Q: The target is a DUF4327 domain-containing protein from Gloeobacterales: MVQAVRFSMDSLRREVRYRLESGNVLRSQPVAVLSKFYAPEEWCSLVEQLELLDIRLHDRLGELLGREEWPND

The starting antibody Fv is: VH: EVQLVQSGAEVKKPGESLKISCKGSGYTDTDFYFGWVRQMPGKGLEWMGIIFLEDGFTRYSPSFQGQVTISADKSITTAYLQWSSLKASDTAMYYCARNSEEISGAFSHWGQGTLVTVSS VL: DIVMTQTPLSSPVTLGQPASISCRSSQSLVLSSGSNLLYWLQQRPGQPPRLLIYEASNRVSGVPDRFSGSGAGTDFTLKISRVEAEDVGVYYCMQGLEVPKTFGGGTKVEIK

The two are predicted to dock like this:
């Protein structure tokens, strides 16, 4: 459990939290709904990063906020 | 089939407390939010805030933060709007509303409104 | 806060004639995907608001096809192709991009 570099997962969680708190998306909706907030190229890149973290497009958005697999320290 | 039924009209004096309610029915979804919208007499609509029924998280408009309390009781699918001390300027129609999965970013269903009158 | 400006304030119209309502936002409402988070509501006299159009141009199920929304970015339009008596009321635009969600000042449609 030694990682010197954080993934951008914290920034994604902040964006998802902001969109949930704004009512733009719902916790029960799939990760795929986030595509509306990204240009196609950005979305493809994000999906690749999510796959590296074993996060699939059909996972619920709320589960993204509950994940604690990548300690920053 | 989704219905939002609000509590009845209120006539109050400045300084009194008040809690009005909005009960939802006819739904099967577990993840949605209620919101409150103020309409002052002869004026337009003002977004006050929302509450997510599943976890109780609340987000307020800065104009209403600290002025009202939004709460909910998940067990009876009811949202509340509450004042600890009413002012005459709180006289308005108050609507509750909710989203749907198809239209998550806006209020797709609206209650009938609760008229609150605050006068000395 | 995103300021929403509607024009006209009042739109008296002859039955069967078109009506056009403009809404301008102080910031772009377009997402990187191309979707515009702009909504139109109708409030008939003595009634709660009713959602008509979501994401600029999509009619809510049950809304007559004489209502149409168009526009992008900062400039949006609601059109009623042939105004009927039941269309009397106040129309509001709303931005859904940022909290607080904000409404335009409203446009009263009435029969002259």
């Amino acid at each position: 459990m030694v990682q010197a570099v954080r993934f951008s997962m914290d920034s994604l969680r902040r964006e998802v939290r902001y969109r949930l708190e704004s009512g733009n998306v719902l916790r029960s909706q799939p990760v795929a709904v986030l595509s509306k907030f990204y240009a196609p190229e950005e979305w493809c890149s994000l999906v690749e990063q999510l796959e590296l973290l074993d996060i699939r497009l059909h996972d619920r958005l709320g589960e993204l906020l509950g994940r604690e697999e990548w300690p920053n320290d | 089939e989704v219905q939002l039924v609000q509590s009845g009209a209120e006539v109050k004096k400045p300084g009194e407390s008040l809690k009005i309610s909005c009960k939802g029915s006819g739904y099967t979804d577990t993840d949605f939010y209620f919101g409150w919208v103020r309409q002052m007499p002869g004026k337009g609509l003002e977004w006050m805030g929302i509450i997510f029924l599943e976890d109780g998280f609340t987000r307020y408009s800065p104009s209403f933060q600290g002025q009202v309390t939004i709460s909910a009781d998940k067990s009876i699918t009811t949202a509340y709007l509450q004042w600890s001390s009413l002012k005459a300027s709180d006289t308005a129609m108050y609507y509750c509303a909710r989203n749907s999965e198809e239209i998550s970013g806006a209020f797709s269903h609206w209650g009938q409104g609760t008229l609150v009158t605050v006068s000395s | 806060d995103i300021v929403m400006t509607q024009t006209p304030l009042s739109s008296p119209v002859t039955l069967g004639q078109p009506a056009s309502i403009s809404c301008r936002s102080s910031q772009s409402l377009v997402l990187s995907s191309g979707s515009n988070l702009l909504y139109w509501l109708q409030q008939r006299p003595g009634q709660p608001p009713r959602l008509l159009i979501y994401e600029a141009s999509n009619r809510v199920s049950g809304v007559p096809d004489r209502f149409s929304g168009s526009g992008a970015g900062t400039d949006f339009t609601l059109k009623i192709s042939r105004v009927e008596a039941e269309d009397v009321g106040v129309y509001y635009c709303m931005q859904g991009l940022e909290v607080p969600k904000t409404f335009g000042g409203g446009t009263k449609v009435e029969i002259k």

Where do they meet?

A: Mainly along target residues Arg19 to Ser28 and Lys36 to Ala39. H: and L: mark the antibody's heavy and light chains, numbered sequentially; unprefixed residues are the target's. All structures and binding effects here are computed, not measured.

Q: What do H:F52V and L:V30Q do?

A: H:Phe52 rests against Leu20 and Glu21, while L:Val30 has no stable contact. Computed binding goes up, and both swaps are kept. Neither new residue holds the target and H:Arg59 loses its Glu21 salt bridge, so the contacts leave the gain unexplained.

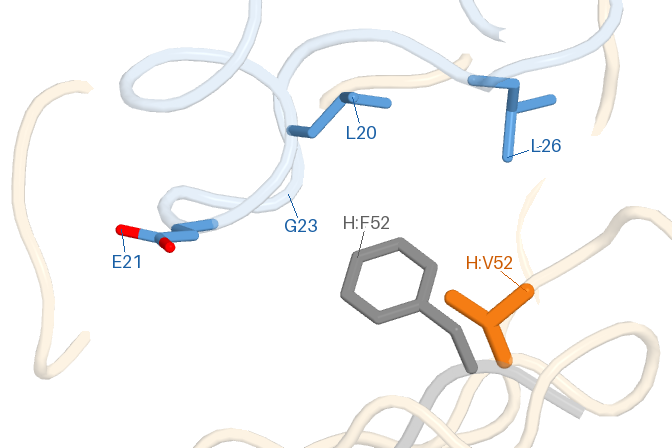
H:F52V, old side chain gray and new orange, with target Leu20, Glu21 and Leu26 in blue. Here and below, any dashes link polar atoms that lie close in one sampled model; some don't hold up in repeat predictions, and the text doesn't count them.

Q: Building on that, L:L31I and L:S35R?

A: L:Leu31 touches Lys36 and Phe37; L:Ser35 grazes Lys36. The calculation disfavors the pair. Isoleucine retains only Phe37, and arginine lies against Lys36, which loses its salt bridge to L:Glu55. Positive charge beside that lysine may be unwelcome.

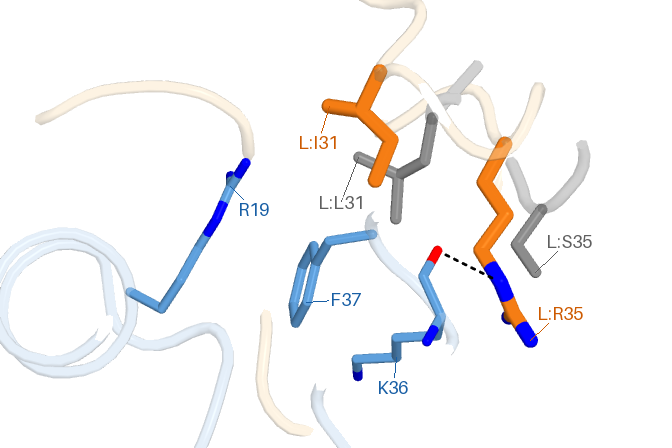
L:L31I and L:S35R with Arg19, Lys36 and Phe37.

Q: And L:S33R with L:E55Q?

A: L:Ser33 hydrogen-bonds to the Lys36 backbone, and L:Glu55 pairs with that lysine's charge. Computed binding goes down. Arginine bonds to the Ser35 and Tyr38 backbones, perhaps too little to repay the lost salt bridge.

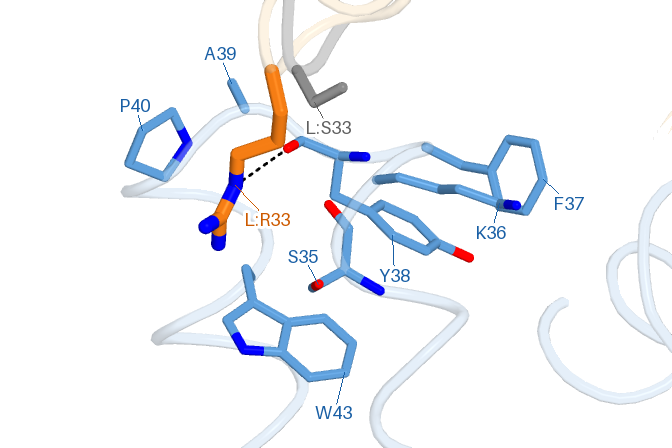
L:S33R with Ser35, Lys36, Tyr38 and Pro40.

Q: What about H:F57Y and H:S104P?

A: H:Phe57 touches Glu21; H:Ser104 bonds to the Asn24 backbone and meets Leu26. This round is favored by the calculation, and both swaps carry forward. Tyrosine adds Trp70 and Pro71, while proline nestles against Asn24 and Val25. Broader packing or a stiffer loop could be responsible.

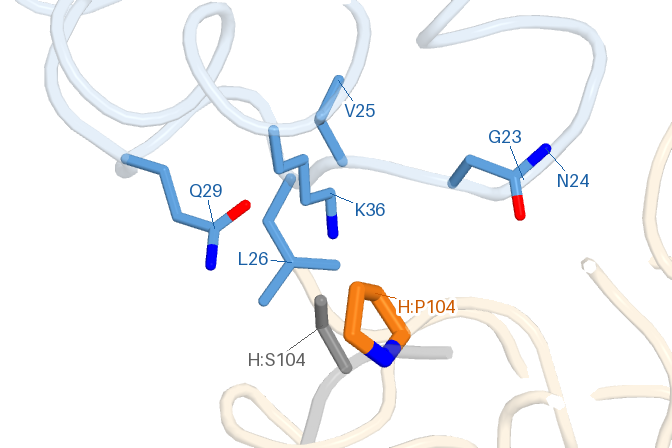
H:S104P with Asn24, Val25 and Leu26.

Q: How do H:D31Y and L:S33L fare?

A: H:Asp31 hydrogen-bonds to Ser28; L:Ser33 bonds to the Lys36 backbone and touches Phe37 and Tyr38. Computed binding goes down sharply, with no reliable placement of the antibody. Bulkier residues may fit these hydrogen-bonding spots poorly.

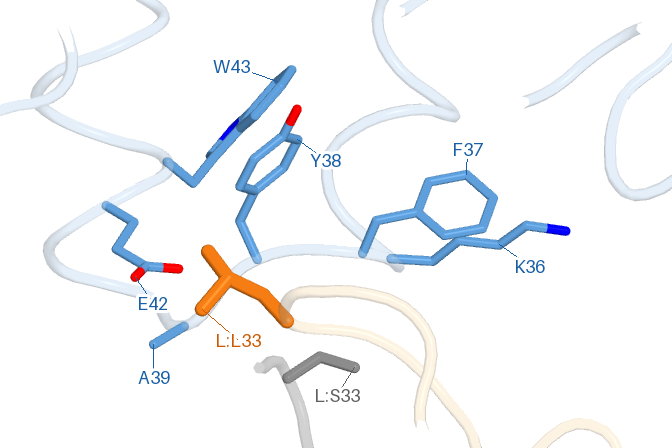
L:S33L overlaid on the earlier pose, with Lys36, Phe37 and Tyr38.

Q: And L:S33N with L:K101F?

A: L:Ser33 and L:Lys101 bond to the backbones of Lys36 and Ser22, respectively. The calculation strongly disfavors the pair and leaves the pose uncertain. Phenylalanine cannot supply lysine's hydrogen bond, which may contribute.

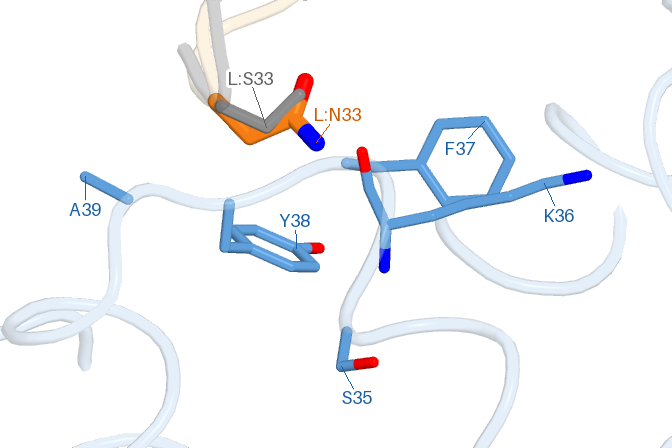
L:S33N overlaid on the earlier pose, with Lys36, Phe37 and Tyr38.

Q: What comes of H:F32N and H:E101D?

A: Both original residues lean on Leu26, and H:Glu101 also touches and bonds to Gln29. Computed binding goes far down. Asparagine only brushes Leu26 and aspartate makes no lasting contact, suggesting that the smaller side chains fall short.

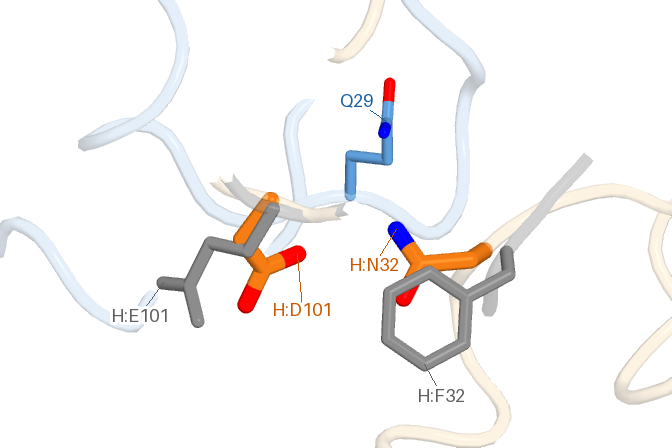
H:E101D and H:F32N with Gln29, the old binder overlaid on the new pose.

Q: How about H:P104H with L:G96L?

A: H:Pro104 sits against Asn24 and Val25, and the L:Gly96 backbone bonds to Asn24. The pair is heavily disfavored by the calculation. No dependable pose emerges, so crowding around Asn24 is only a guess.

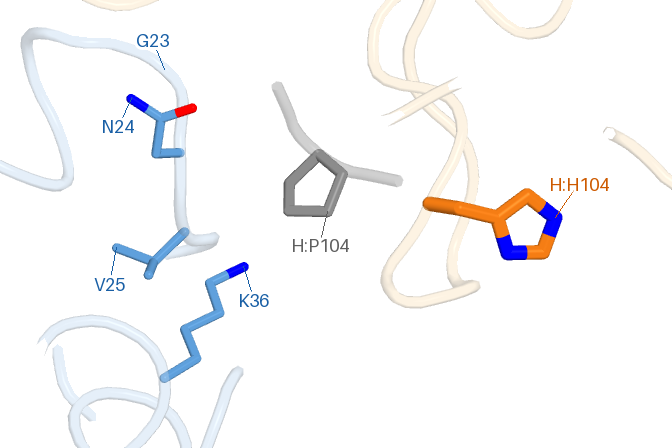
H:P104H overlaid on the earlier pose, with Asn24 and Val25.

Q: And H:V52N with H:S108Y?

A: Neither original residue consistently touches the target. Computed binding goes up, making this the best design so far. Asparagine merely skims Leu26, and tyrosine has no steady contact. The benefit may be indirect: H:Asp31 gains packing against Leu26 and Ser28, and H:Arg59 bonds to the Glu21 backbone, though other Leu26 contacts disappear.

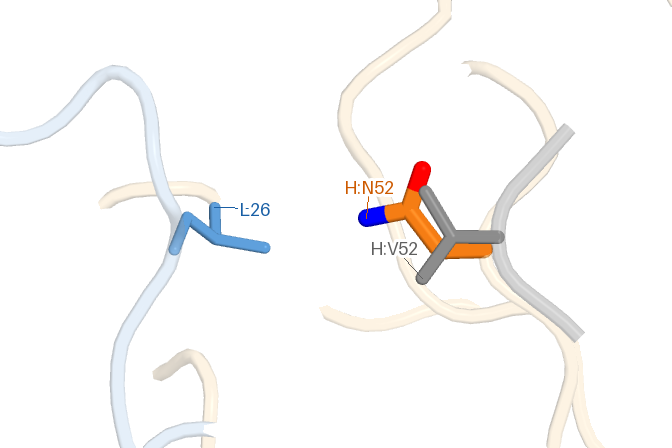
H:V52N with Leu26.

Q: What do H:G105N and L:V99H do?

A: H:Gly105 grazes Gly23 and Asn24; L:Val99 rests on Ser22. The calculation disfavors them. Asparagine bonds to Asn24 and histidine to the Glu21 backbone, but L:Lys101 and H:Arg59 lose their bonds to those same partners. The new bonds may displace better ones.

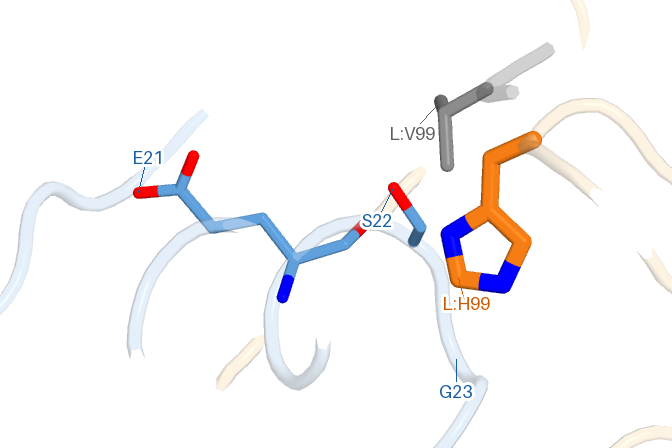
L:V99H with Glu21, Ser22 and Gly23.

Q: What about L:S32D and L:S35L?

A: L:Ser32 contacts Tyr38, and L:Ser35 just reaches Lys36. Computed binding is essentially unchanged, so neither is kept. Aspartate retains Tyr38 but sits near the negative Glu42, possibly offsetting leucine's new packing against Lys36.

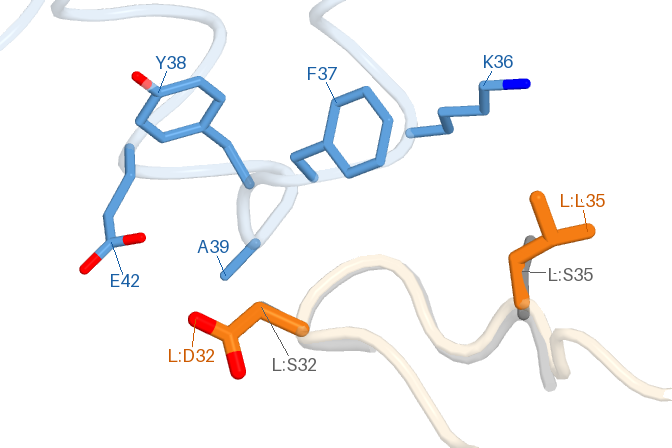
L:S32D and L:S35L with Lys36, Tyr38 and Glu42.

Q: And L:E98M with L:K101Q?

A: L:Glu98 brushes Tyr18; L:Lys101 bonds to Asn24 and the Ser22 backbone. Computed binding goes down steeply. Methionine still only brushes Tyr18, while glutamine keeps Ser22 but loses Asn24. That lost bond may matter, though neither swap is isolated.

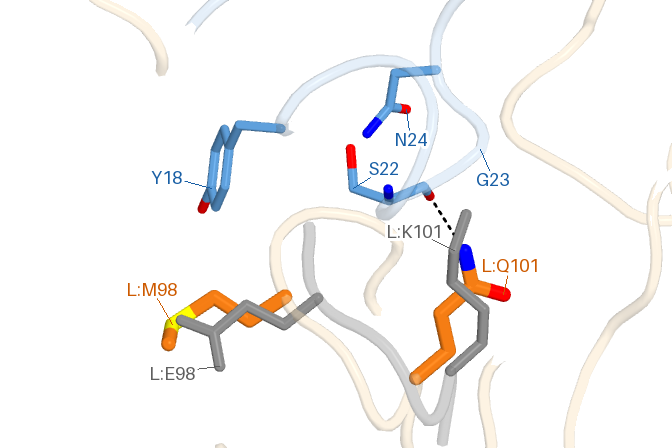
L:K101Q and L:E98M with Tyr18, Ser22 and Asn24.

Q: How do H:D55Q and L:G96D fare?

A: H:Asp55 forms a salt bridge with Arg27, and L:Gly96 has its backbone bond to Asn24. The calculation strongly disfavors this round. The backbone bond survives, but glutamine simply lies against Arg27. Losing the charge pair, or putting a charge where glycine was, could explain it.

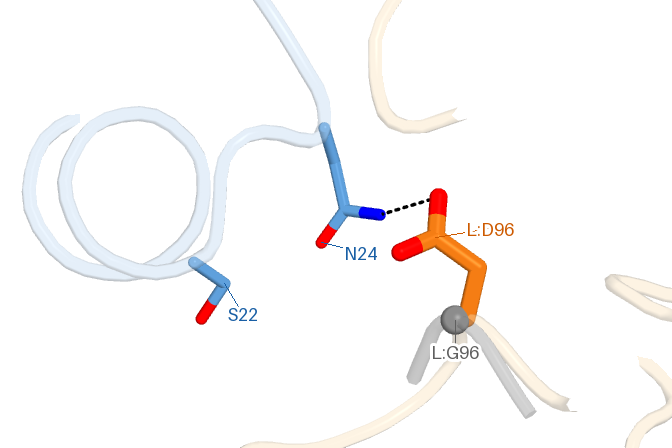
L:G96D with Ser22 and Asn24.

Q: What about H:Y57H with L:E98M?

A: H:Tyr57 spans Glu21, Trp70 and Pro71, while L:Glu98 skims Tyr18. Computed binding goes far down, without a trustworthy pose. Histidine may cover that patch poorly, but L:E98M has now appeared in two steep declines and could also contribute.

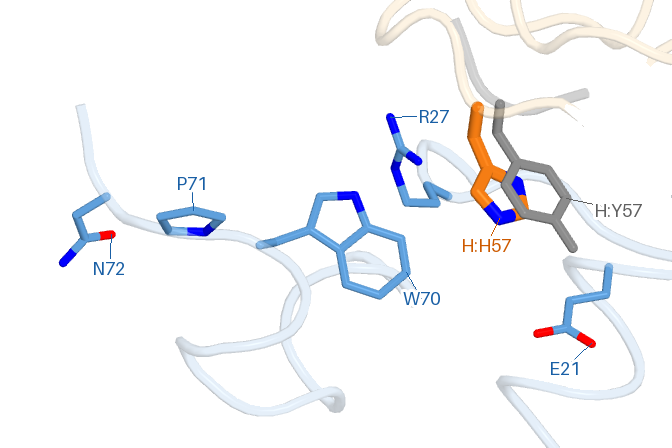
H:Y57H with Glu21, Trp70 and Pro71.

Q: And H:D31M with L:S32Y?

A: H:Asp31 bonds to Arg27 and Ser28 and touches Leu26; L:Ser32 meets Tyr38. The pair is strongly disfavored by the calculation. The antibody shifts, with tyrosine still against Tyr38 and methionine hardly reaching Leu26. Aspartate's hydrogen bonds probably help anchor this target loop.

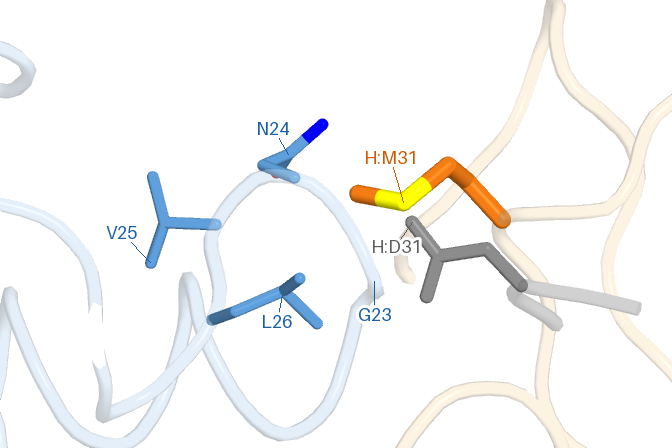
H:D31M with Val25 and Leu26, the old binder overlaid on the new pose.

Q: What do H:R59H and L:L31W do?

A: H:Arg59 holds Glu21 by a salt bridge and a bond to its backbone; L:Leu31 touches Lys36 and Phe37. Computed binding goes down sharply. Histidine loses hold of the target, and tryptophan trades Lys36 for Arg19. Histidine likely lacks the reach and charge for Glu21, though either swap could be costly.

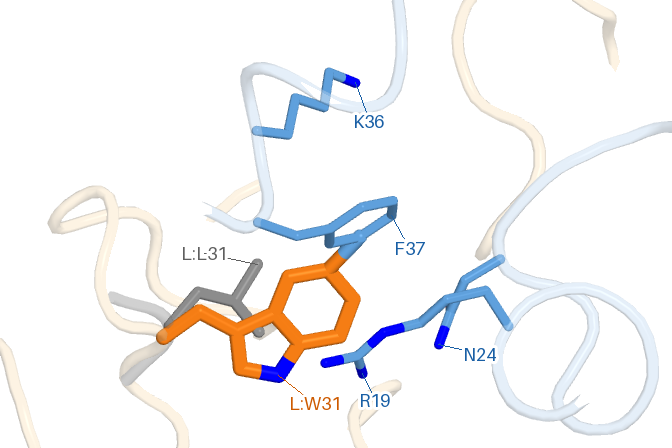
L:L31W with Arg19, Lys36 and Phe37.

Q: Which design is best overall?

A: The one from round nine, carrying H:F52N (by way of valine), H:F57Y, H:S104P, H:S108Y and L:V30Q. Its predicted binding is far better than the starting design's, with moderate confidence in the interface.

Its sequence is: VH: EVQLVQSGAEVKKPGESLKISCKGSGYTDTDFYFGWVRQMPGKGLEWMGIINLEDGYTRYSPSFQGQVTISADKSITTAYLQWSSLKASDTAMYYCARNSEEIPGAFYHWGQGTLVTVSS VL: DIVMTQTPLSSPVTLGQPASISCRSSQSLQLSSGSNLLYWLQQRPGQPPRLLIYEASNRVSGVPDRFSGSGAGTDFTLKISRVEAEDVGVYYCMQGLEVPKTFGGGTKVEIK

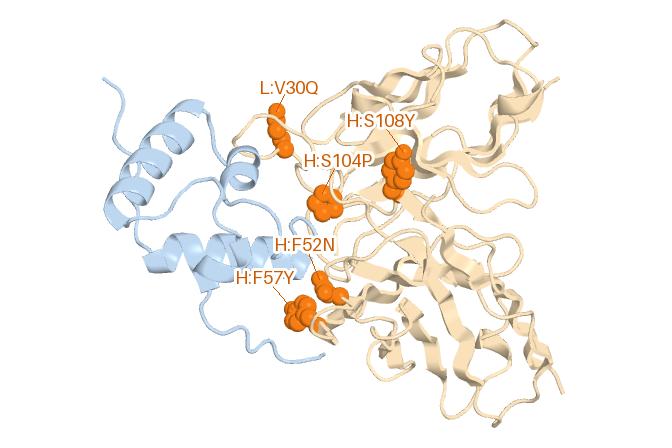
The whole final complex, target pale blue and binder pale orange, with side chains changed from the start as orange spheres.

Q: So what does this target want from a binder?

A: Swaps came in pairs, so individual preferences are inferences. Along Glu21 to Gln29, the predictions favor well-placed polar partners: positive H:Arg59 for Glu21, L:Lys101 for Ser22 and Asn24, and acidic H:Asp55 and H:Asp31 for Arg27 and Ser28. Packing comes from aromatic H:Tyr33 at Leu26, H:Tyr57 at Trp70 and Pro71, and compact H:Pro104 at Asn24 to Leu26. Around Lys36, they favor hydrophobic L:Leu31, small polar L:Ser33 and acidic L:Glu55.

They argue against enlarging L:Gly96 or L:Ser33, shrinking H:Phe32 and H:Glu101 together, adding positive charge beside Lys36, and giving up established polar contacts just to make new ones.